Replacements in a minibinder against a DeoR family regulator

The starting design is a helical minibinder of 63 residues that rests its second and third helices on a largely beta-stranded patch of its target, a DeoR family transcriptional regulator from Chloroflexota.

Target sequence: MPNNSLDREKQILEYLREHGNASIQELVEVFGVSNMTIHRDLKKLDEAGYIQKRHGGATLVNSSKVENESLCAMCSKTISQRAVFIVKMENEEEKRACCAHCGLMLQNRTQNVWQSLAADYLHGHMVSANQAFYLIGSDLTVCCVPSVLTFGSKSDAQKFQKGFGGQLLTMEEAVSHLHGMMHMQSGM

Starting binder: SLLAEVRAQIAELRRLLPPAEFRRVERIEARFARRRGAYSEAGLHERRATFSDFIDRARKALA

Predicted starting complex, target first:
Amino acid sequence: MPNNSLDREKQILEYLREHGNASIQELVEVFGVSNMTIHRDLKKLDEAGYIQKRHGGATLVNSSKVENESLCAMCSKTISQRAVFIVKMENEEEKRACCAHCGLMLQNRTQNVWQSLAADYLHGHMVSANQAFYLIGSDLTVCCVPSVLTFGSKSDAQKFQKGFGGQLLTMEEAVSHLHGMMHMQSGM
Amino acid sequence: SLLAEVRAQIAELRRLLPPAEFRRVERIEARFARRRGAYSEAGLHERRATFSDFIDRARKALA
């Protein structure tokens, strides 16, 4: 936890940069200080021109970088949280893709990947991409072709395969499958 | 609970990893705990998925 107001003010700005905005209650919970302390910090930052106070919260004066994170790093389509694929690098930076199709390709072309997380299609929460199961080319479409659906549970993936078709693969098999399709289109 | 599962993952990683490597796990967990929705169902699932990969790698390194 921050031990003085200068360090806390810098961390509030960093938090707002990551999240775009925050309520006062959210900042109280995150930083473990009183409501009055957060109000005081935000007043200083607002007076200095770094943030804009709004109804019970704050935003950065310049938030254009947050908007760019809503677009797929591979195809520039808008990212849906139901299908998002997140590639995390060793330096703790992240790149986001609109779906596992683009996500697996993004992962394969990115250096120093530590791990990736993918949204489970049925349950909507994040699962480990390395441990997930991928249904490629089913009748269910997401945003890219061929469609790739991701499941944390093999049995869930098998149910969707039975109902909608497609090829059920592990992550490594899915990467190879997509890579092979791209070479056929461009090569001999 | 899901929070208890995440805490158990961290405890296991403390046992499996050298102290220097475990400090990375601690930094990552501290960052999660500061995020909005850190204790929501969605936030806890992301934390569990993240540390699942750490456990998998640690166990493979011991095998």
């Amino acid at each position: 936890m921050p031990n003085n107001s200068l360090d806390r003010e810098k961390q509030i700005l960093e938090y707002l940069r990551e999240h775009g905005n925050a309520s006062i209650q959210e900042l109280v919970e995150v930083f473990g200080v009183s409501n009055m302390t957060i109000h005081r910090d935000l007043k200083k930052l607002d007076e200095a021109g770094y943030i804009q106070k709004r109804h019970g919260g704050a935003t950065l004066v310049n938030s254009s970088k947050v908007e760019n994170e809503s677009l797929c790093a591979m195809c520039s389509k808008t990212i849906s949280q139901r299908a998002v694929f997140i590639v995390k690098m060793e330096n703790e930076e992240e790149k986001r893709a609109c779906c596992a199709h683009c996500g697996l390709m993004l992962q394969n072309r990115t250096q120093n990947v530590w791990q990736s997380l993918a949204a489970d299609y049925l349950h909507g929460h994040m699962v480990s991409a390395n441990q997930a199961f991928y249904l490629i080319g089913s009748d269910l479409t997401v945003c890219c072709v061929p469609s790739v659906l991701t499941f944390g549970s093999k049995s869930d993936a098998q149910k969707f395969q039975k109902g909608f078709g497609g090829q059920l693969l592990t992550m490594e098999e899915a990467v190879s499958h997509l890579h092979g399709m791209m070479h056929m289109q461009s090569g001999m | 609970s899901l929070l208890a599962e995440v805490r158990a993952q961290i405890a296991e990683l403390r046992r499996l990893l050298p102290p220097a490597e475990f400090r990375r796990v601690e930094r990552i967990e501290a960052r999660f705990a500061r995020r909005r929705g850190a204790y929501s169902e969605a936030g806890l699932h992301e934390r569990r998925a993240t540390f699942s990969d750490f456990i998998d790698r640690a166990r493979k390194a011991l095998a």

The binder's Arg24, Phe54 and Arg57 lie against target Trp114, and its Arg31 pairs with target Glu92. Its third helix also runs along target Gln115, Leu117, His125 to Ser128, and Gln131. All structures and binding effects here come from computation, not experiment. Each mutant is compared with the reference, the best binder so far.

Mutant 1 changes leucine 3 to arginine and arginine 7 to glutamate in the first helix, and alanine 38 to proline in a loop. None of the old residues steadily touches the target. What is your call: keep, cut or indifferent?

Result: Keep; predicted binding improves, and this becomes the reference. The pose shifts, but the new residues form no lasting contacts either. Proline may stiffen the loop, though no single replacement can be credited.

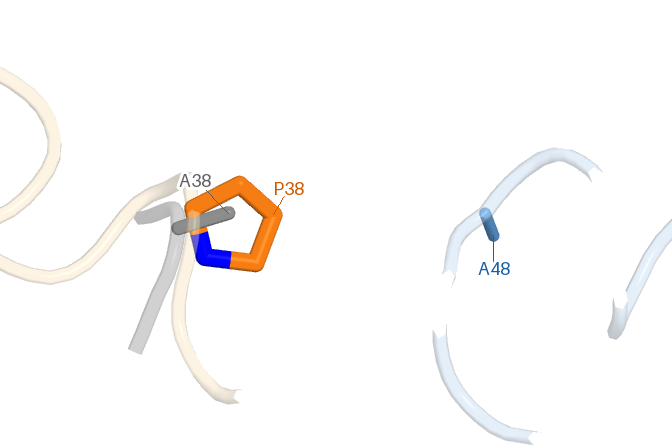
Alanine 38 to proline near target Ala48, with the old binder overlaid on the new pose, the old side chain gray, the new orange and the target blue. These views use one predicted model apiece and draw its polar contacts as dashes; only those that persist from model to model count as bonds in the text.

Mutant 2 changes glutamate 26 to methionine, at a second-helix position with no regular target contact. How does it look for binding?

Result: Promising; modelled binding improves, and the reference takes on Met26. The methionine stays off the target, but the binder repositions: its Val25 and Ile28 meet target Trp114, and its Arg24 forms a salt bridge with target Glu90. The benefit is probably indirect.

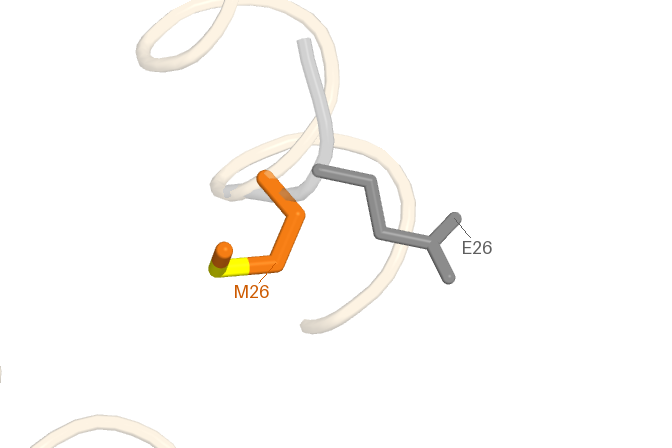
Glutamate 26 to methionine, with no target residue near enough to draw.

Arg24, in the second helix, holds that bridge to Glu90 in a target loop. If mutant 3 changes arginine 24 to glycine, does binding go down?

Result: Yes, it is predicted to drop sharply, and no reliable pose emerges. Glycine removes the charge pair and probably loosens the helix.

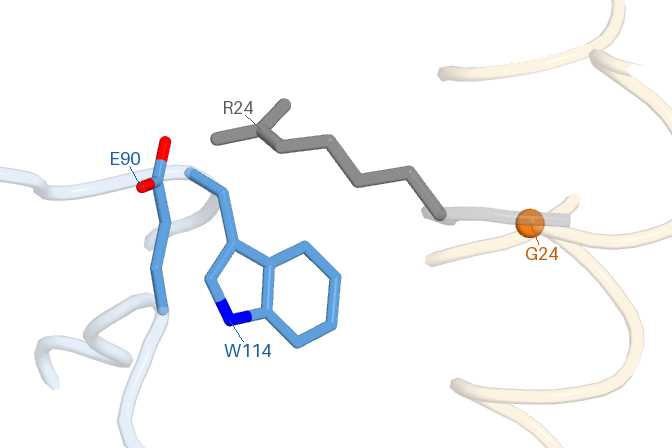
Arginine 24 to glycine, with target Glu90 and Trp114.

Mutant 4 changes aspartate 53 to proline in the third helix, where the aspartate hydrogen-bonds to target Ser128 and Asn130. Is binding better, or not?

Result: Not. It is computed to be far worse, with the binder's placement uncertain. Proline cannot reproduce those bonds and likely kinks the helix.

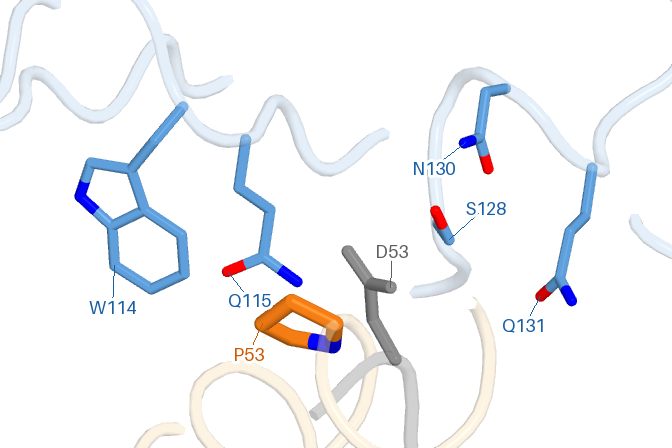
Aspartate 53 to proline, with target Trp114, Gln115, Ser128, Asn130 and Gln131.

Mutant 5 changes glycine 37 to serine, in a loop position without a stable target contact. Keep, cut or indifferent?

Result: Indifferent; predicted binding is about flat, so Gly37 stays. Serine gains no partner, and exchanges elsewhere around target Lys88 and Trp114 seem to cancel.

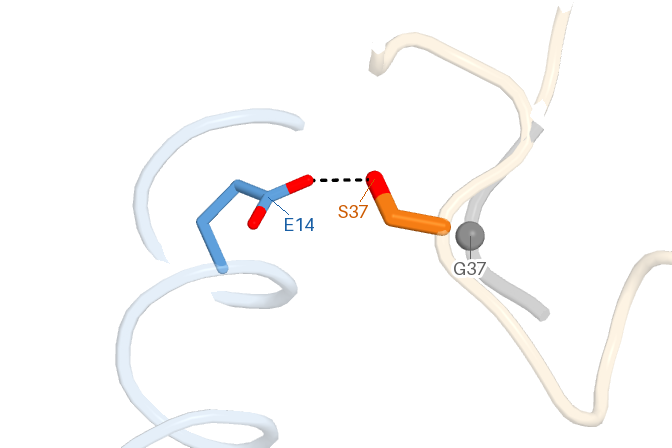
Glycine 37 to serine near target Glu14, with the old binder overlaid on the new pose.

Ala49, in the third helix, sits against target Val127. How does mutant 6, alanine 49 to leucine, look?

Result: Poor; modelled binding deteriorates greatly. Leucine reaches target Leu117, Met126 and Val127, and its backbone bonds to Gln115. However, the binder moves, and its Glu29 and His45 lose their hold on the target. The larger side chain probably wedges apart a close fit.

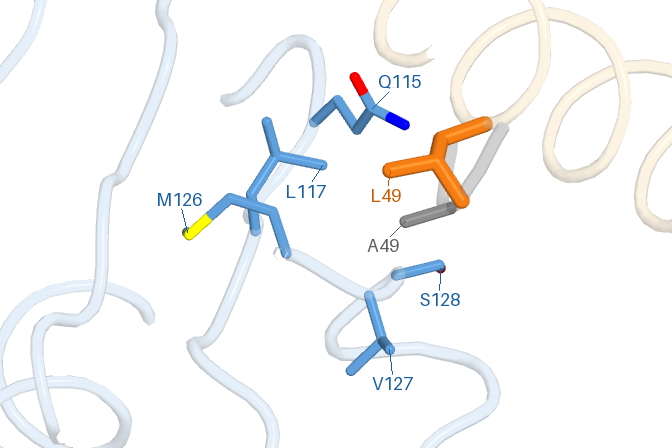
Alanine 49 to leucine, with target Gln115, Leu117, Met126, Val127 and Ser128.

Phe32, in the second helix, nestles among target Lys88, Glu92, Glu93 and Trp114. If mutant 7 changes phenylalanine 32 to tyrosine, does binding go down?

Result: Yes, the prediction is weaker binding. In a shifted pose, tyrosine hydrogen-bonds to the backbone of target Met89 and Glu93 but loses Trp114. The new bonds apparently do not repay the lost nonpolar packing.

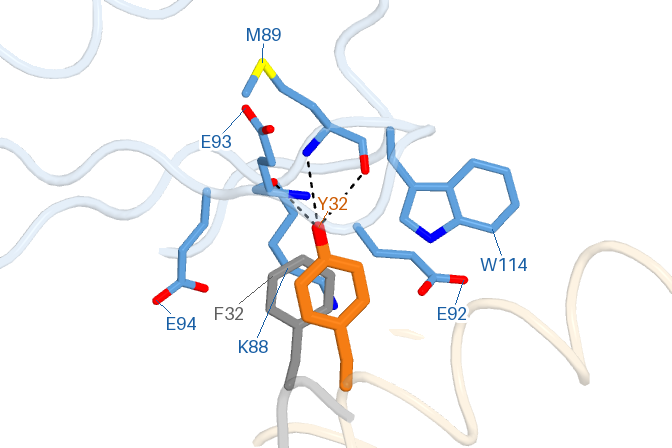
Phenylalanine 32 to tyrosine, with target Lys88, Met89, Glu92, Glu93, Glu94 and Trp114.

Mutant 8 changes arginine 57 to methionine. This third-helix arginine hydrogen-bonds to the backbone of target Trp114. Is binding better, or not?

Result: Not better; it is predicted to be roughly unchanged, and Arg57 stays. Methionine has no consistent partner and the pose adjusts, suggesting that the bond is dispensable or offset by new contacts elsewhere.

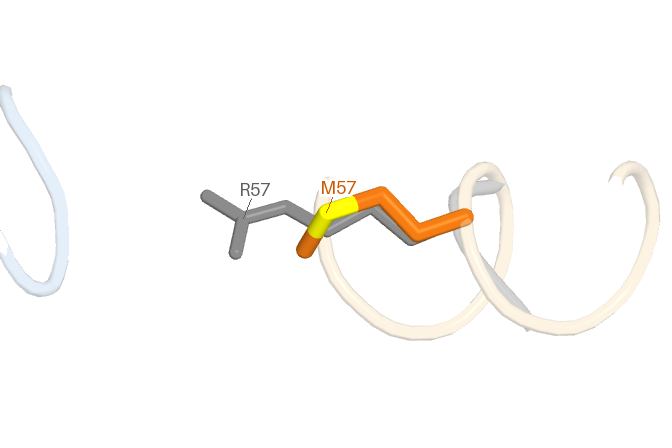
Arginine 57 to methionine, with the old binder overlaid on the new pose and no target residue in drawing range.

Mutant 9 changes phenylalanine 32 to glutamate, replacing the ring that lies among target Lys88, Glu92, Glu93 and Trp114. What is your call?

Result: Cut; computed binding worsens severely. The packing disappears, the glutamate lands near the negative charge of target Glu94, and the pose shifts. Together with the tyrosine, this suggests the site prefers a nonpolar ring.

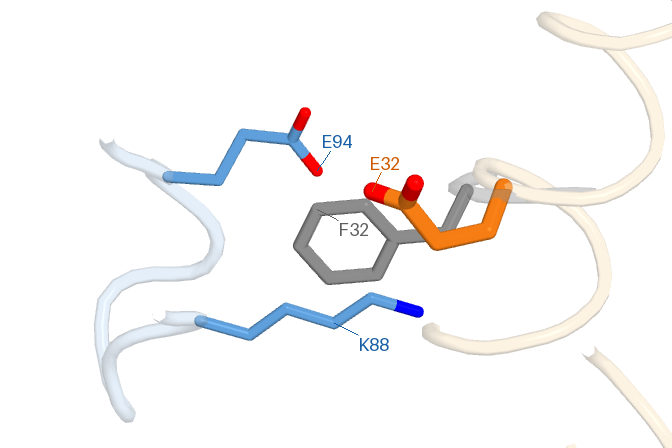
Phenylalanine 32 to glutamate, with target Lys88 and Glu94.

Mutant 10 combines arginine 35 to tryptophan, tyrosine 39 to phenylalanine and alanine 49 to glycine. Second-helix Arg35 bonds to the backbone of target Glu92, loop residue Tyr39 touches target Leu60, and Ala49 meets target Val127. How does the combination look?

Result: Poor; binding is expected to be much weaker. The binder shifts, with Trp35 against target Arg17, Phe39 against target Leu6, Glu9, Lys10 and Leu13, and Gly49 only grazing the target. The new aromatics may favor a competing surface, but the three effects cannot be separated.

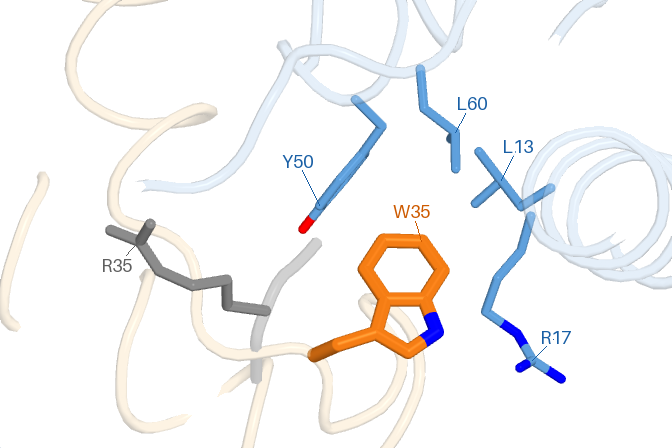
Arginine 35 to tryptophan, with target Leu13, Arg17, Tyr50 and Leu60.

Mutant 11 introduces isoleucine 28 to glycine, proline 38 to alanine and leucine 44 to histidine. Only Ile28, in the second helix, has a steady target partner, Trp114. Does binding go down?

Result: Yes, steeply in the model. Gly28 hardly reaches Trp114, Ala38 brushes target Tyr50, His44 finds no partner, and salt bridges to target Glu90 and Lys88 vanish. Uncovering the tryptophan is a plausible cause, though it is not tested alone.

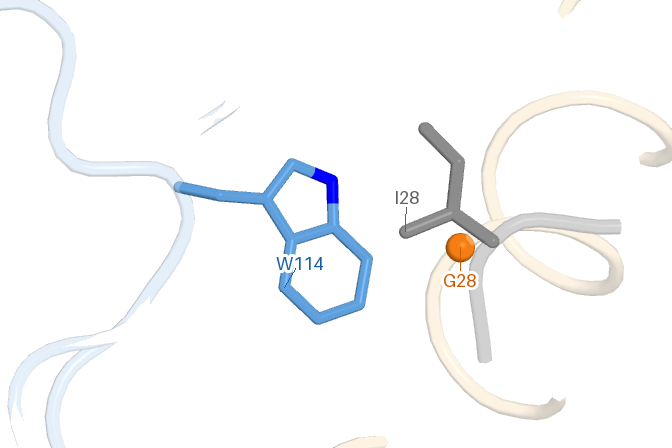
Isoleucine 28 to glycine, with target Trp114.

Mutant 12 changes glutamate 29 to aspartate. This second-helix glutamate pairs with target Lys88 and hydrogen-bonds to Trp114. Is binding better, or not?

Result: Better, by prediction, and this is the new reference. Asp29 rests against the tryptophan, while binder Glu46 takes over the bridge to Lys88. The shorter acid may let the helices settle more snugly.

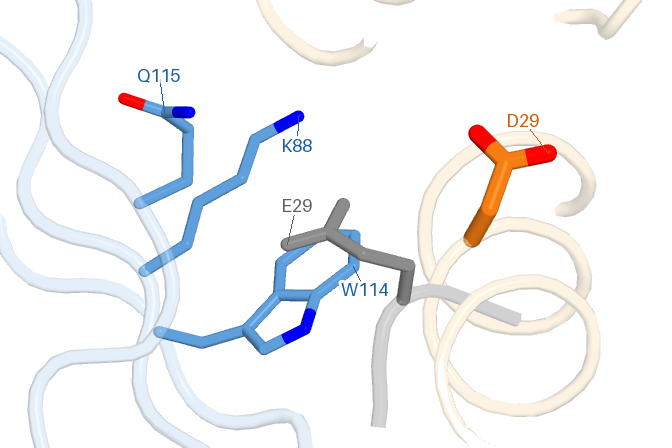
Glutamate 29 to aspartate, with target Lys88, Trp114 and Gln115.

Mutant 13 changes threonine 50 to aspartate, where the third helix leans on target Trp114 and Gln115. Keep, cut or indifferent?

Result: Keep; modelled binding improves, and Asp50 joins the reference. It retains both contacts, adds a backbone hydrogen bond to Gln115 and forms a salt bridge with target Lys88. Another negative charge likely suits that lysine.

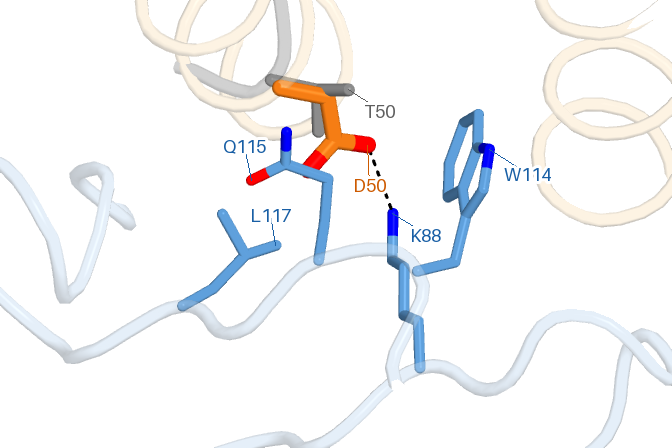
Threonine 50 to aspartate, with target Lys88, Trp114, Gln115 and Leu117.

Mutant 14 combines arginine 35 to glutamine, arginine 36 to glycine and alanine 49 to leucine. Arg35 bonds to the backbone of target Glu92, Arg36 pairs with target Glu94 while lying near target Arg96, and Ala49 touches target Val127. How does this look?

Result: Poor; predicted binding falls heavily, without a dependable pose. Leu49 was already damaging alone, so the arginines' share of the loss is unknown.

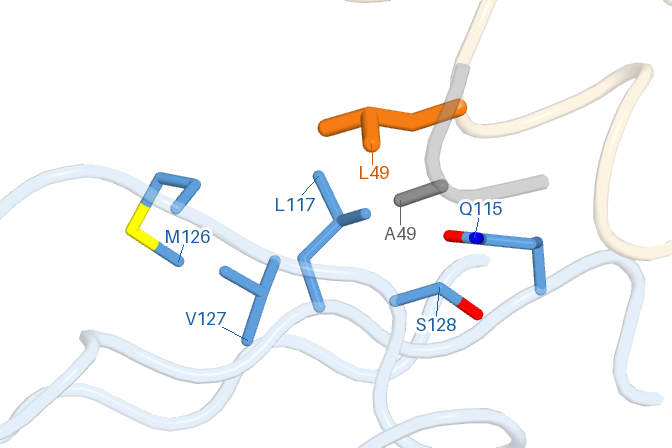
Alanine 49 to leucine, with target Gln115, Leu117, Met126, Val127 and Ser128.

Asp29 rests against target Trp114. If mutant 15 changes aspartate 29 to methionine, does binding go down?

Result: Yes, the computed drop is large. Methionine only skims target Trp114 and Gln115, the pose shifts, and binder Asp53 loses its bond to Gln115. Since aspartate outperforms glutamate and methionine fares badly, a short acid seems to fit best beside the tryptophan and lysine.

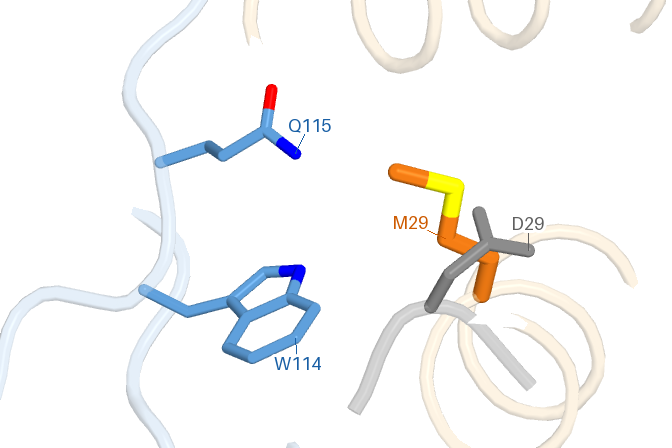
Aspartate 29 to methionine, with target Trp114 and Gln115.

Mutant 16 changes arginine 31 to glutamine. This second-helix arginine lies along target Glu92 and forms a salt bridge with it. Is binding better, or not?

Result: Not better; predicted binding is about the same, so Arg31 stays. Glutamine keeps the packing without the bridge, suggesting that this charge pair adds little.

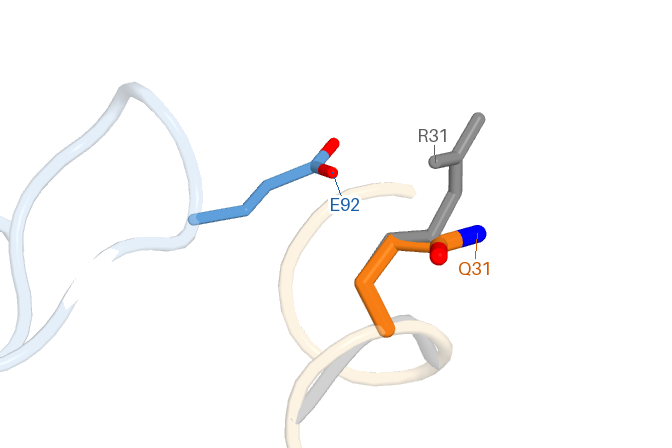
Arginine 31 to glutamine, with target Glu92.

The best design is mutant 13, carrying Arg3, Glu7, Met26, Asp29, Pro38 and Asp50. Its interface is confidently modelled, and it is predicted to bind far better than the start.

Final binder: SLRAEVEAQIAELRRLLPPAEFRRVMRIDARFARRRGPYSEAGLHERRADFSDFIDRARKALA

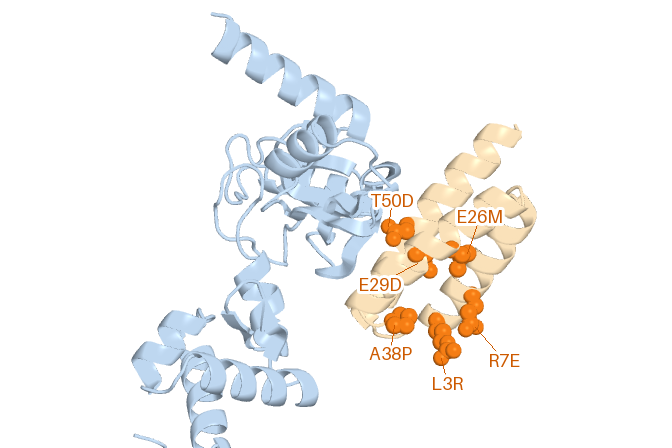
The final complex, with the target pale blue, the binder pale orange and side chains that differ from the start as orange spheres.

The predictions favor a binder that surrounds target Trp114 with nonpolar side chains, Phe32 and probably Ile28 and Phe54, together with a short acid at position 29. They favor Asp50 facing target Lys88, supported by binder Glu46, and Arg24 facing target Glu90. Position 49 should stay small against target Val127, and Asp53 supplies hydrogen bonds to target Gln115 and Asn130. Positions 31, 37 and 57 tolerate the replacements tried. The predictions argue against bulk at 49, polar groups at 32, methionine at 29, and glycine or proline in the contacting helices.